The target is a DUF6984 domain-containing protein, or possibly one domain of it. Its binding site is made mostly of strands and loops, with hydrophobic and charged side chains side by side.

Target sequence: MYRSTDINNFRPPSAVERELISELTAAEFPGRAEVIKQLQQCVVRLIDEDGSLEIGVPHAMAAPVLHRVPTELYGPDVDGVQISVLLHVVDGVCREIEIYKVDGTTIQRMPAIWHRFIPGPDETE

Starting minibinder, 66 residues: DTIKVTVTVNGKEVTLEGPVDPNDEYDGLGIQIIYDEEKKTATVFALIYILNKREFITLEKEVDLQ

The binder meets this site with its third, fourth and fifth strands. Each mutant is made from, and compared with, the best design so far, called the working design. All structures and outcomes here are computed predictions, plausible but not verified by measurement.

## F56L

The F56L mutant, set against the starting design, is predicted to be a weaker binder. On binder strand 5, F56 rests against target F10, I55 and G56; with leucine, no reliable complex emerges. The smaller, branched side chain probably cannot cover this patch as a flat ring does.

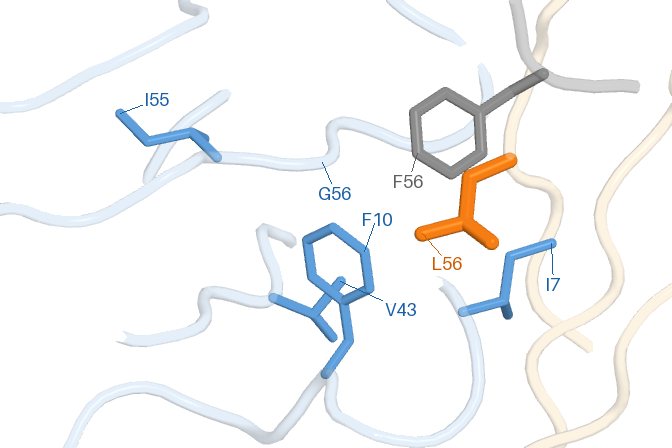
F56L near target F10, I55 and G56, with the old side chain gray, the new one orange and target residues blue. Here and below, any dashes link polar atoms that lie close in one sampled model; the description keeps to bonds found in a majority of the models.

## E60N

The E60N mutant is expected to bind the target worse. E60, also on strand 5, hydrogen-bonds to target H59. Asparagine is shorter and uncharged and may not reach the histidine, though the mutant's placement is too uncertain to tell.

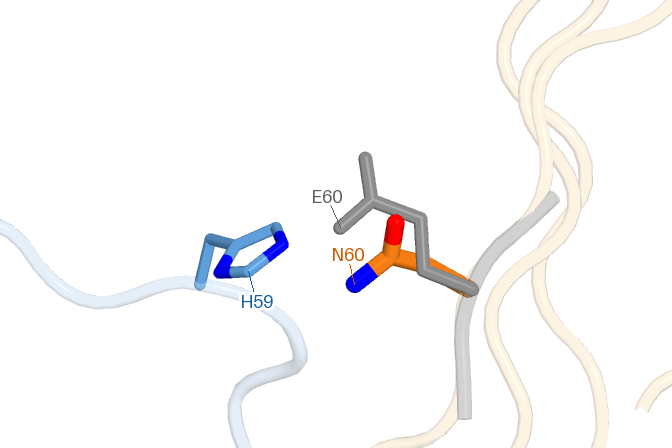
E60N laid onto the earlier pose, beside target H59.

## G28R

With G28R, predicted affinity is lower than that of the working design. G28, on strand 3, only grazes target N8, N9, F10 and R45. The mutant has no dependable pose, perhaps because arginine brings bulk and a like charge close to R45.

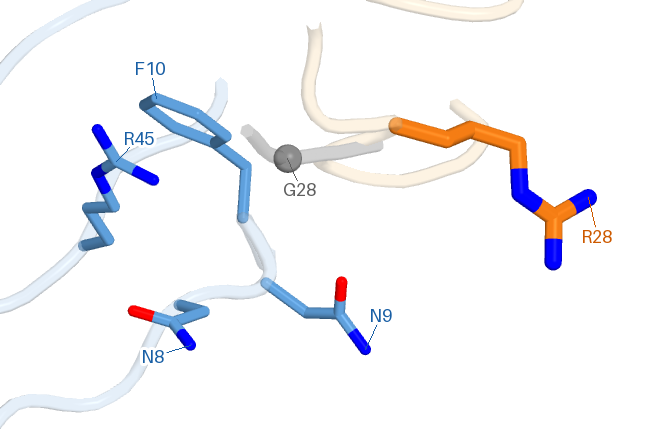
G28R laid onto the earlier pose, with target N8, N9, F10 and R45.

## T58N

Applied to this binder, T58N is predicted to be detrimental to binding. T58, on strand 5, lies against the target's P58, and the mutant cannot be placed with confidence. Asparagine lacks threonine's methyl group and is probably too polar for the proline ring.

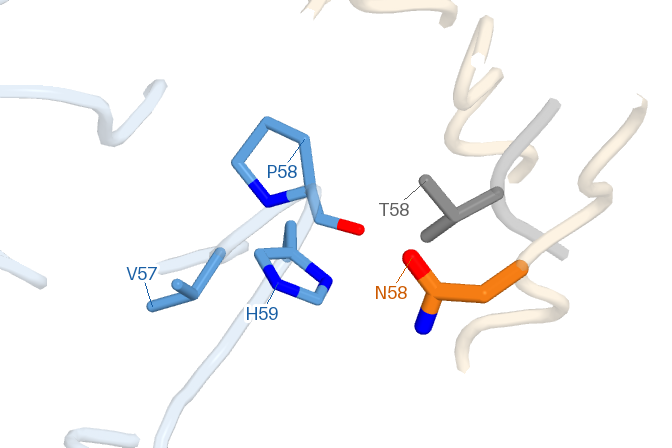
T58N with target V57, P58 and H59.

## L29Q

The L29Q mutant is modelled as about equivalent to the working design, which stays unchanged. This strand 3 position keeps its backbone hydrogen bond with target F10 and adds a hydrogen bond to N9, without evident benefit. A main-chain contact can plausibly survive quite different side chains.

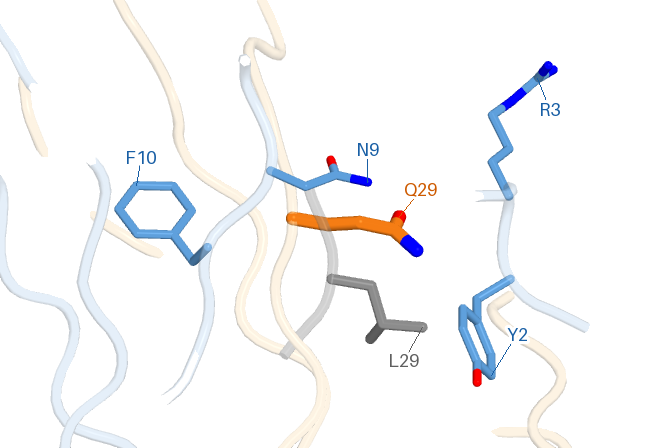
L29Q with target Y2, R3, N9 and F10.

## T58I

The T58I mutant is predicted to bind better and becomes the working design. Isoleucine touches target P58 just as threonine does. It keeps the β-branching that suits a strand while replacing the hydroxyl with hydrocarbon, which, taken with T58N, suggests that this contact rewards nonpolar surface.

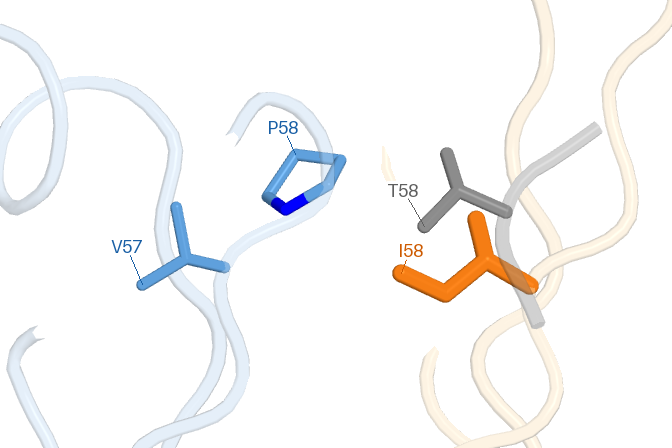
T58I with target V57 and P58.

## D27R

The computed affinity of the D27R mutant is far lower. On strand 3, D27 makes a salt bridge and a backbone hydrogen bond with target R45. Reversing the charge presumably turns attraction into repulsion, and no convincing pose remains.

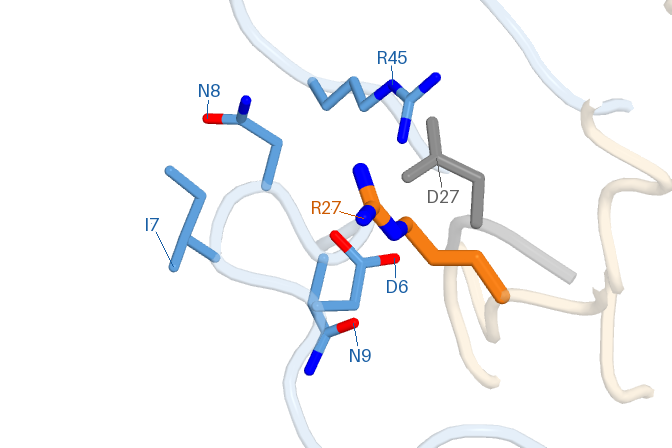
D27R laid onto the earlier pose, with target D6 to N9 and R45.

## D27I

D27I is predicted to be highly detrimental to binding, and leaves the binder's position unresolved. Isoleucine would not repel target R45, but neither can it form the salt bridge. Losing the aspartate therefore seems costly even without charge reversal.

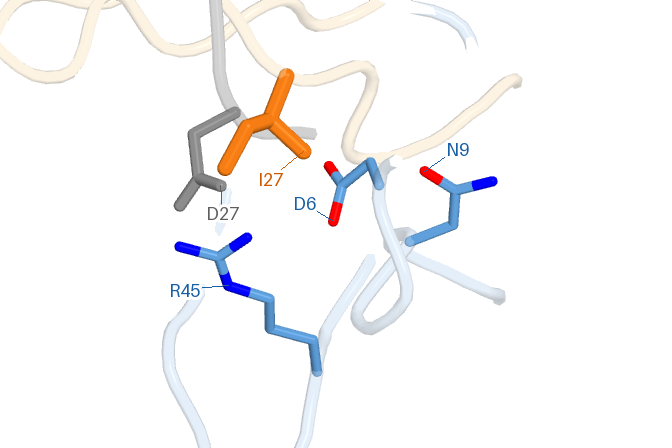
D27I laid onto the earlier pose, with target D6, N9 and R45.

## L47S

Set against the working design, L47S is a far weaker binder in the prediction. L47, on strand 4, nestles against target V43, G56, V57 and P58. The mutant sits differently, with serine touching target I113 and hydrogen-bonding to H115. A small polar residue probably cannot hold the original hydrophobic patch.

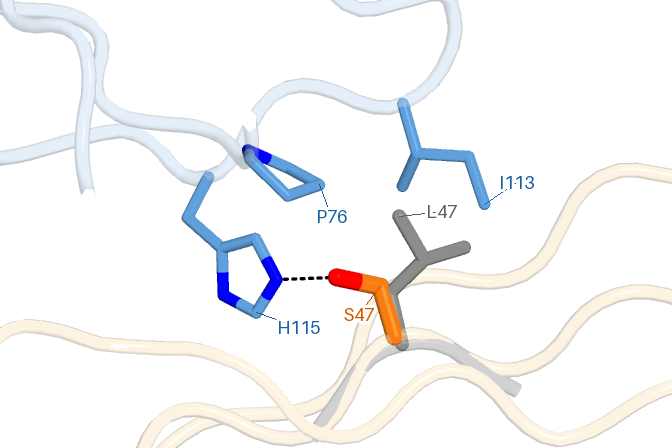
L47S with the old binder laid onto the new pose, near target P76, I113 and H115.

## G28M

The G28M mutant is expected to bind far worse. Glycine's light contacts with target N9, F10 and R45 give way to an uncertain pose. Since methionine is neutral, crowding is a likelier common explanation for this result and G28R than charge.

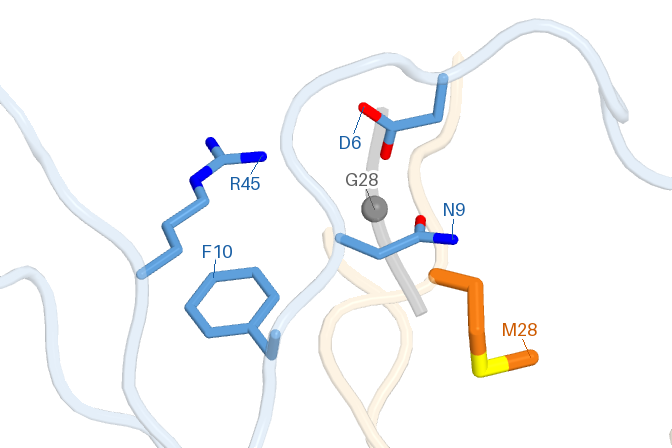
G28M laid onto the earlier pose, with target D6, N9, F10 and R45.

## L29Y

With L29Y, predicted affinity is far higher, and the mutation joins T58I in the working design. Leucine touches target Y2, whereas tyrosine, in a shifted pose, lies along T5, D6, I7 and N8. Its backbone now pairs with I7 and N9 as well as F10, and binder Y26 gains contact with target T5. The broad ring may settle the target's N-terminal loop where the main chains can pair.

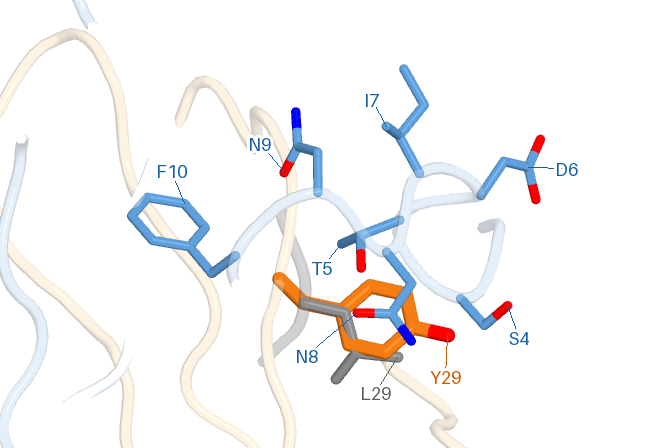
L29Y with target S4 to F10.

## G28N

Applied to this design, G28N is predicted to harm binding greatly. Glycine brushes target I7, N9, F10 and R45, while asparagine yields no trustworthy complex. Even a modest polar side chain appears too large here.

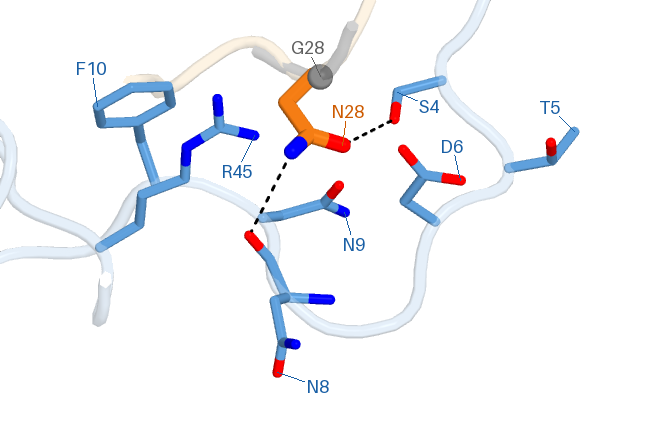
G28N with target residues including N9, F10 and R45.

## F56Y

The F56Y mutant, compared with the working design, is modelled as a much weaker binder, with no settled pose. Tyrosine adds only a hydroxyl to the ring that covers target F10, I55 and G56. That group may clash, or be buried without a hydrogen-bond partner.

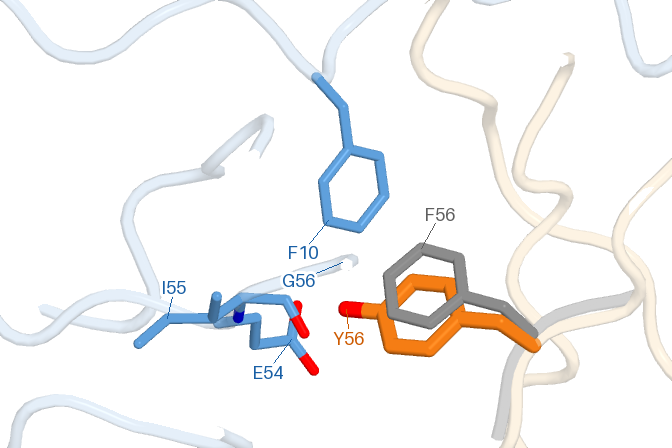
F56Y laid onto the earlier pose, with target F10, E54, I55 and G56.

## Q32W

The Q32W mutant is predicted to bind much worse. Q32, on strand 3, hydrogen-bonds to the backbone of target Q41 and touches P58. No clear pose is found with tryptophan, whose rigid bulk probably cannot reproduce that fit.

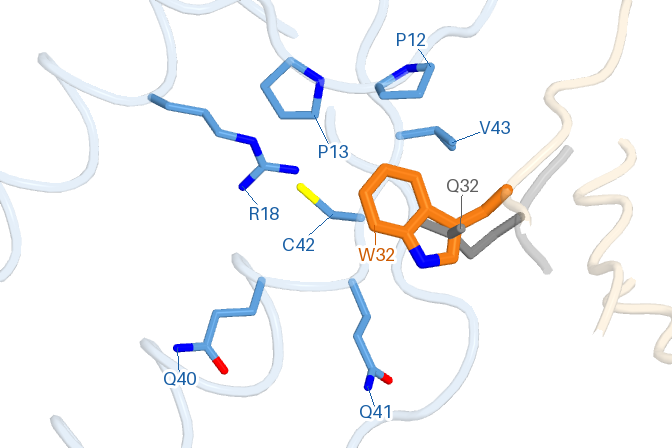
Q32W with target residues including Q40, Q41, C42 and V43.

## I31K

The I31K mutant's computed affinity is lower. At this strand 3 position, both side chains only skim target V43. Elsewhere, however, binder Y26 loses contact with target T5, and binder Y29 loses its backbone bond with target I7, suggesting an indirect effect.

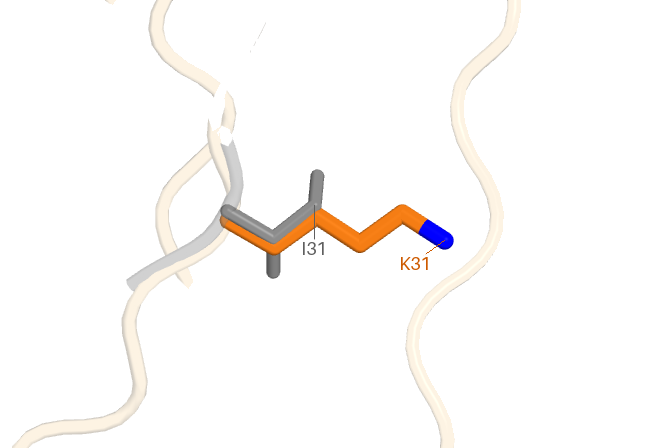
I31K, with no target residue close enough to be drawn.

## Y29V

Y29V is predicted to be detrimental to binding. Valine keeps the backbone bond with target F10 but loses those with I7 and N9, along with the packing on T5 to N8. Binder Y26 also leaves target T5. Hydrophobicity alone seems insufficient to hold this loop.

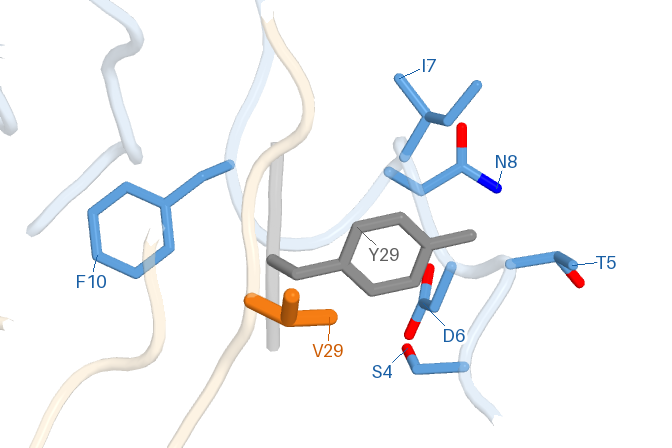
Y29V with target S4 to N8 and F10.

## Y49F

The Y49F mutant is a stronger predicted binder than the working design and replaces it. On strand 4, either ring lies against target F10 and E54, but phenylalanine gives up the hydrogen bond to E54. The contacts do not explain the gain; possibly that bond fails to repay the cost of stripping water from the hydroxyl.

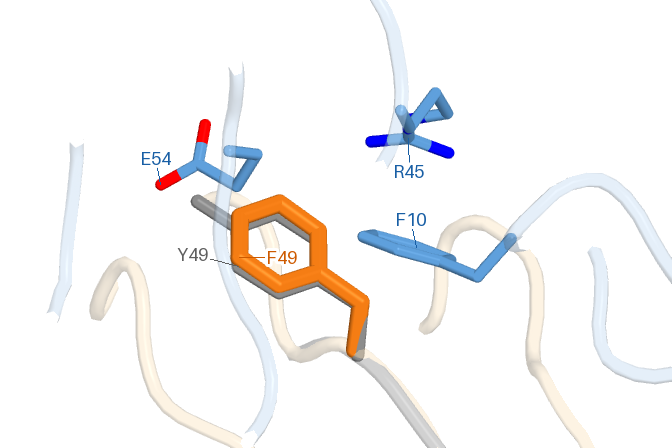
Y49F with target F10, R45 and E54.

## D27V

The D27V mutant is expected to bind far worse and has no reliable placement. Valine suits a strand but, like isoleucine and arginine, offers no negative charge to target R45. The missing salt bridge is again the likely cause.

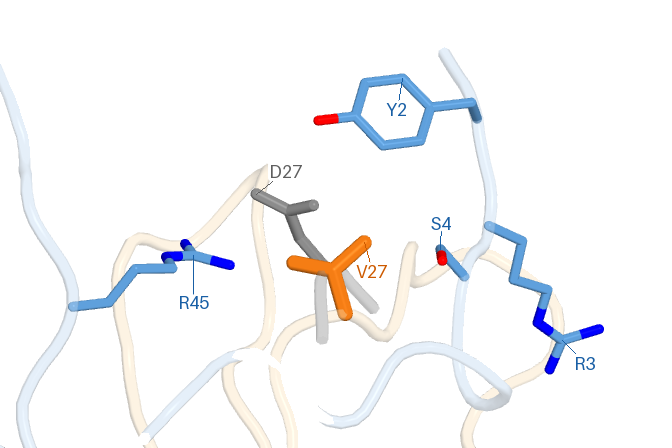
D27V laid onto the earlier pose, with target Y2, R3, S4 and R45.

## Y29Q

With Y29Q, predicted affinity is lower than that of the working design. Glutamine retains the backbone bond with target F10, but loses the packing on T5, I7 and N8 and the bonds with I7 and N9. Although it matched leucine earlier, it apparently cannot stand in for the ring.

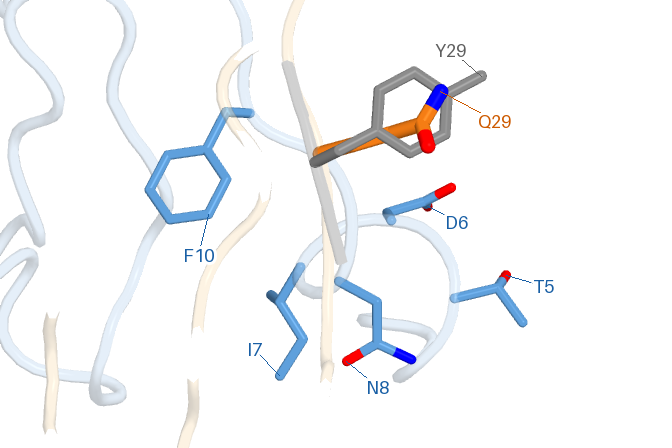
Y29Q with target T5 to N8 and F10.

## The final design

The best design overall carries L29Y/Y49F/T58I. Its interface is modelled with confidence, and it is predicted to bind far better than the starting design.

Final sequence: DTIKVTVTVNGKEVTLEGPVDPNDEYDGYGIQIIYDEEKKTATVFALIFILNKREFIILEKEVDLQ

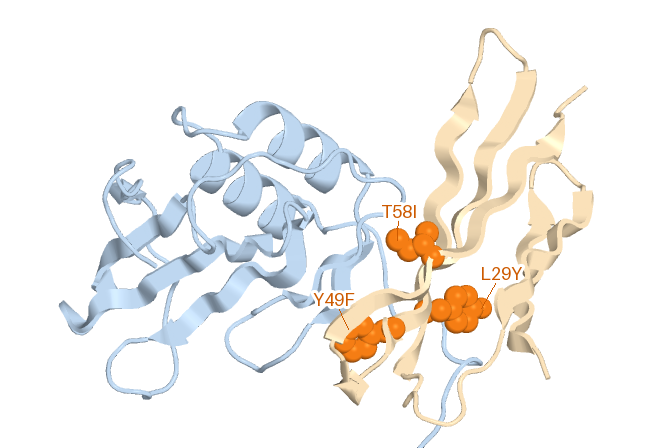
The final complex, with the target pale blue, the binder pale orange and the L29Y/Y49F/T58I side chains as orange spheres.

## What the target wants

The predictions favor a nonpolar binder face, with L47 and I58 against the surface around target P58, and F49 and F56 against target F10. They also favor tyrosine at binder position 29, lying along the target's N-terminal loop while the backbones pair. Polar contacts complete the interface, notably the acidic D27 with target R45 and Q32 with the backbone of target Q41. Glutamate is preferred to asparagine at binder position 60, although its bond to target H59 is absent from the final model. Binder I3, Y26, I34, F45 and R54 also make contacts, the last through salt bridges with target E54 and E96, but remain untested.

On the binder, the predictions argue against adding a side chain at G28, removing the charge at 27, or introducing lysine at 31 or tryptophan at 32. They likewise disfavor smaller side chains in place of the rings at 29 and 56, and polar groups at 47, 49, 56 and 58.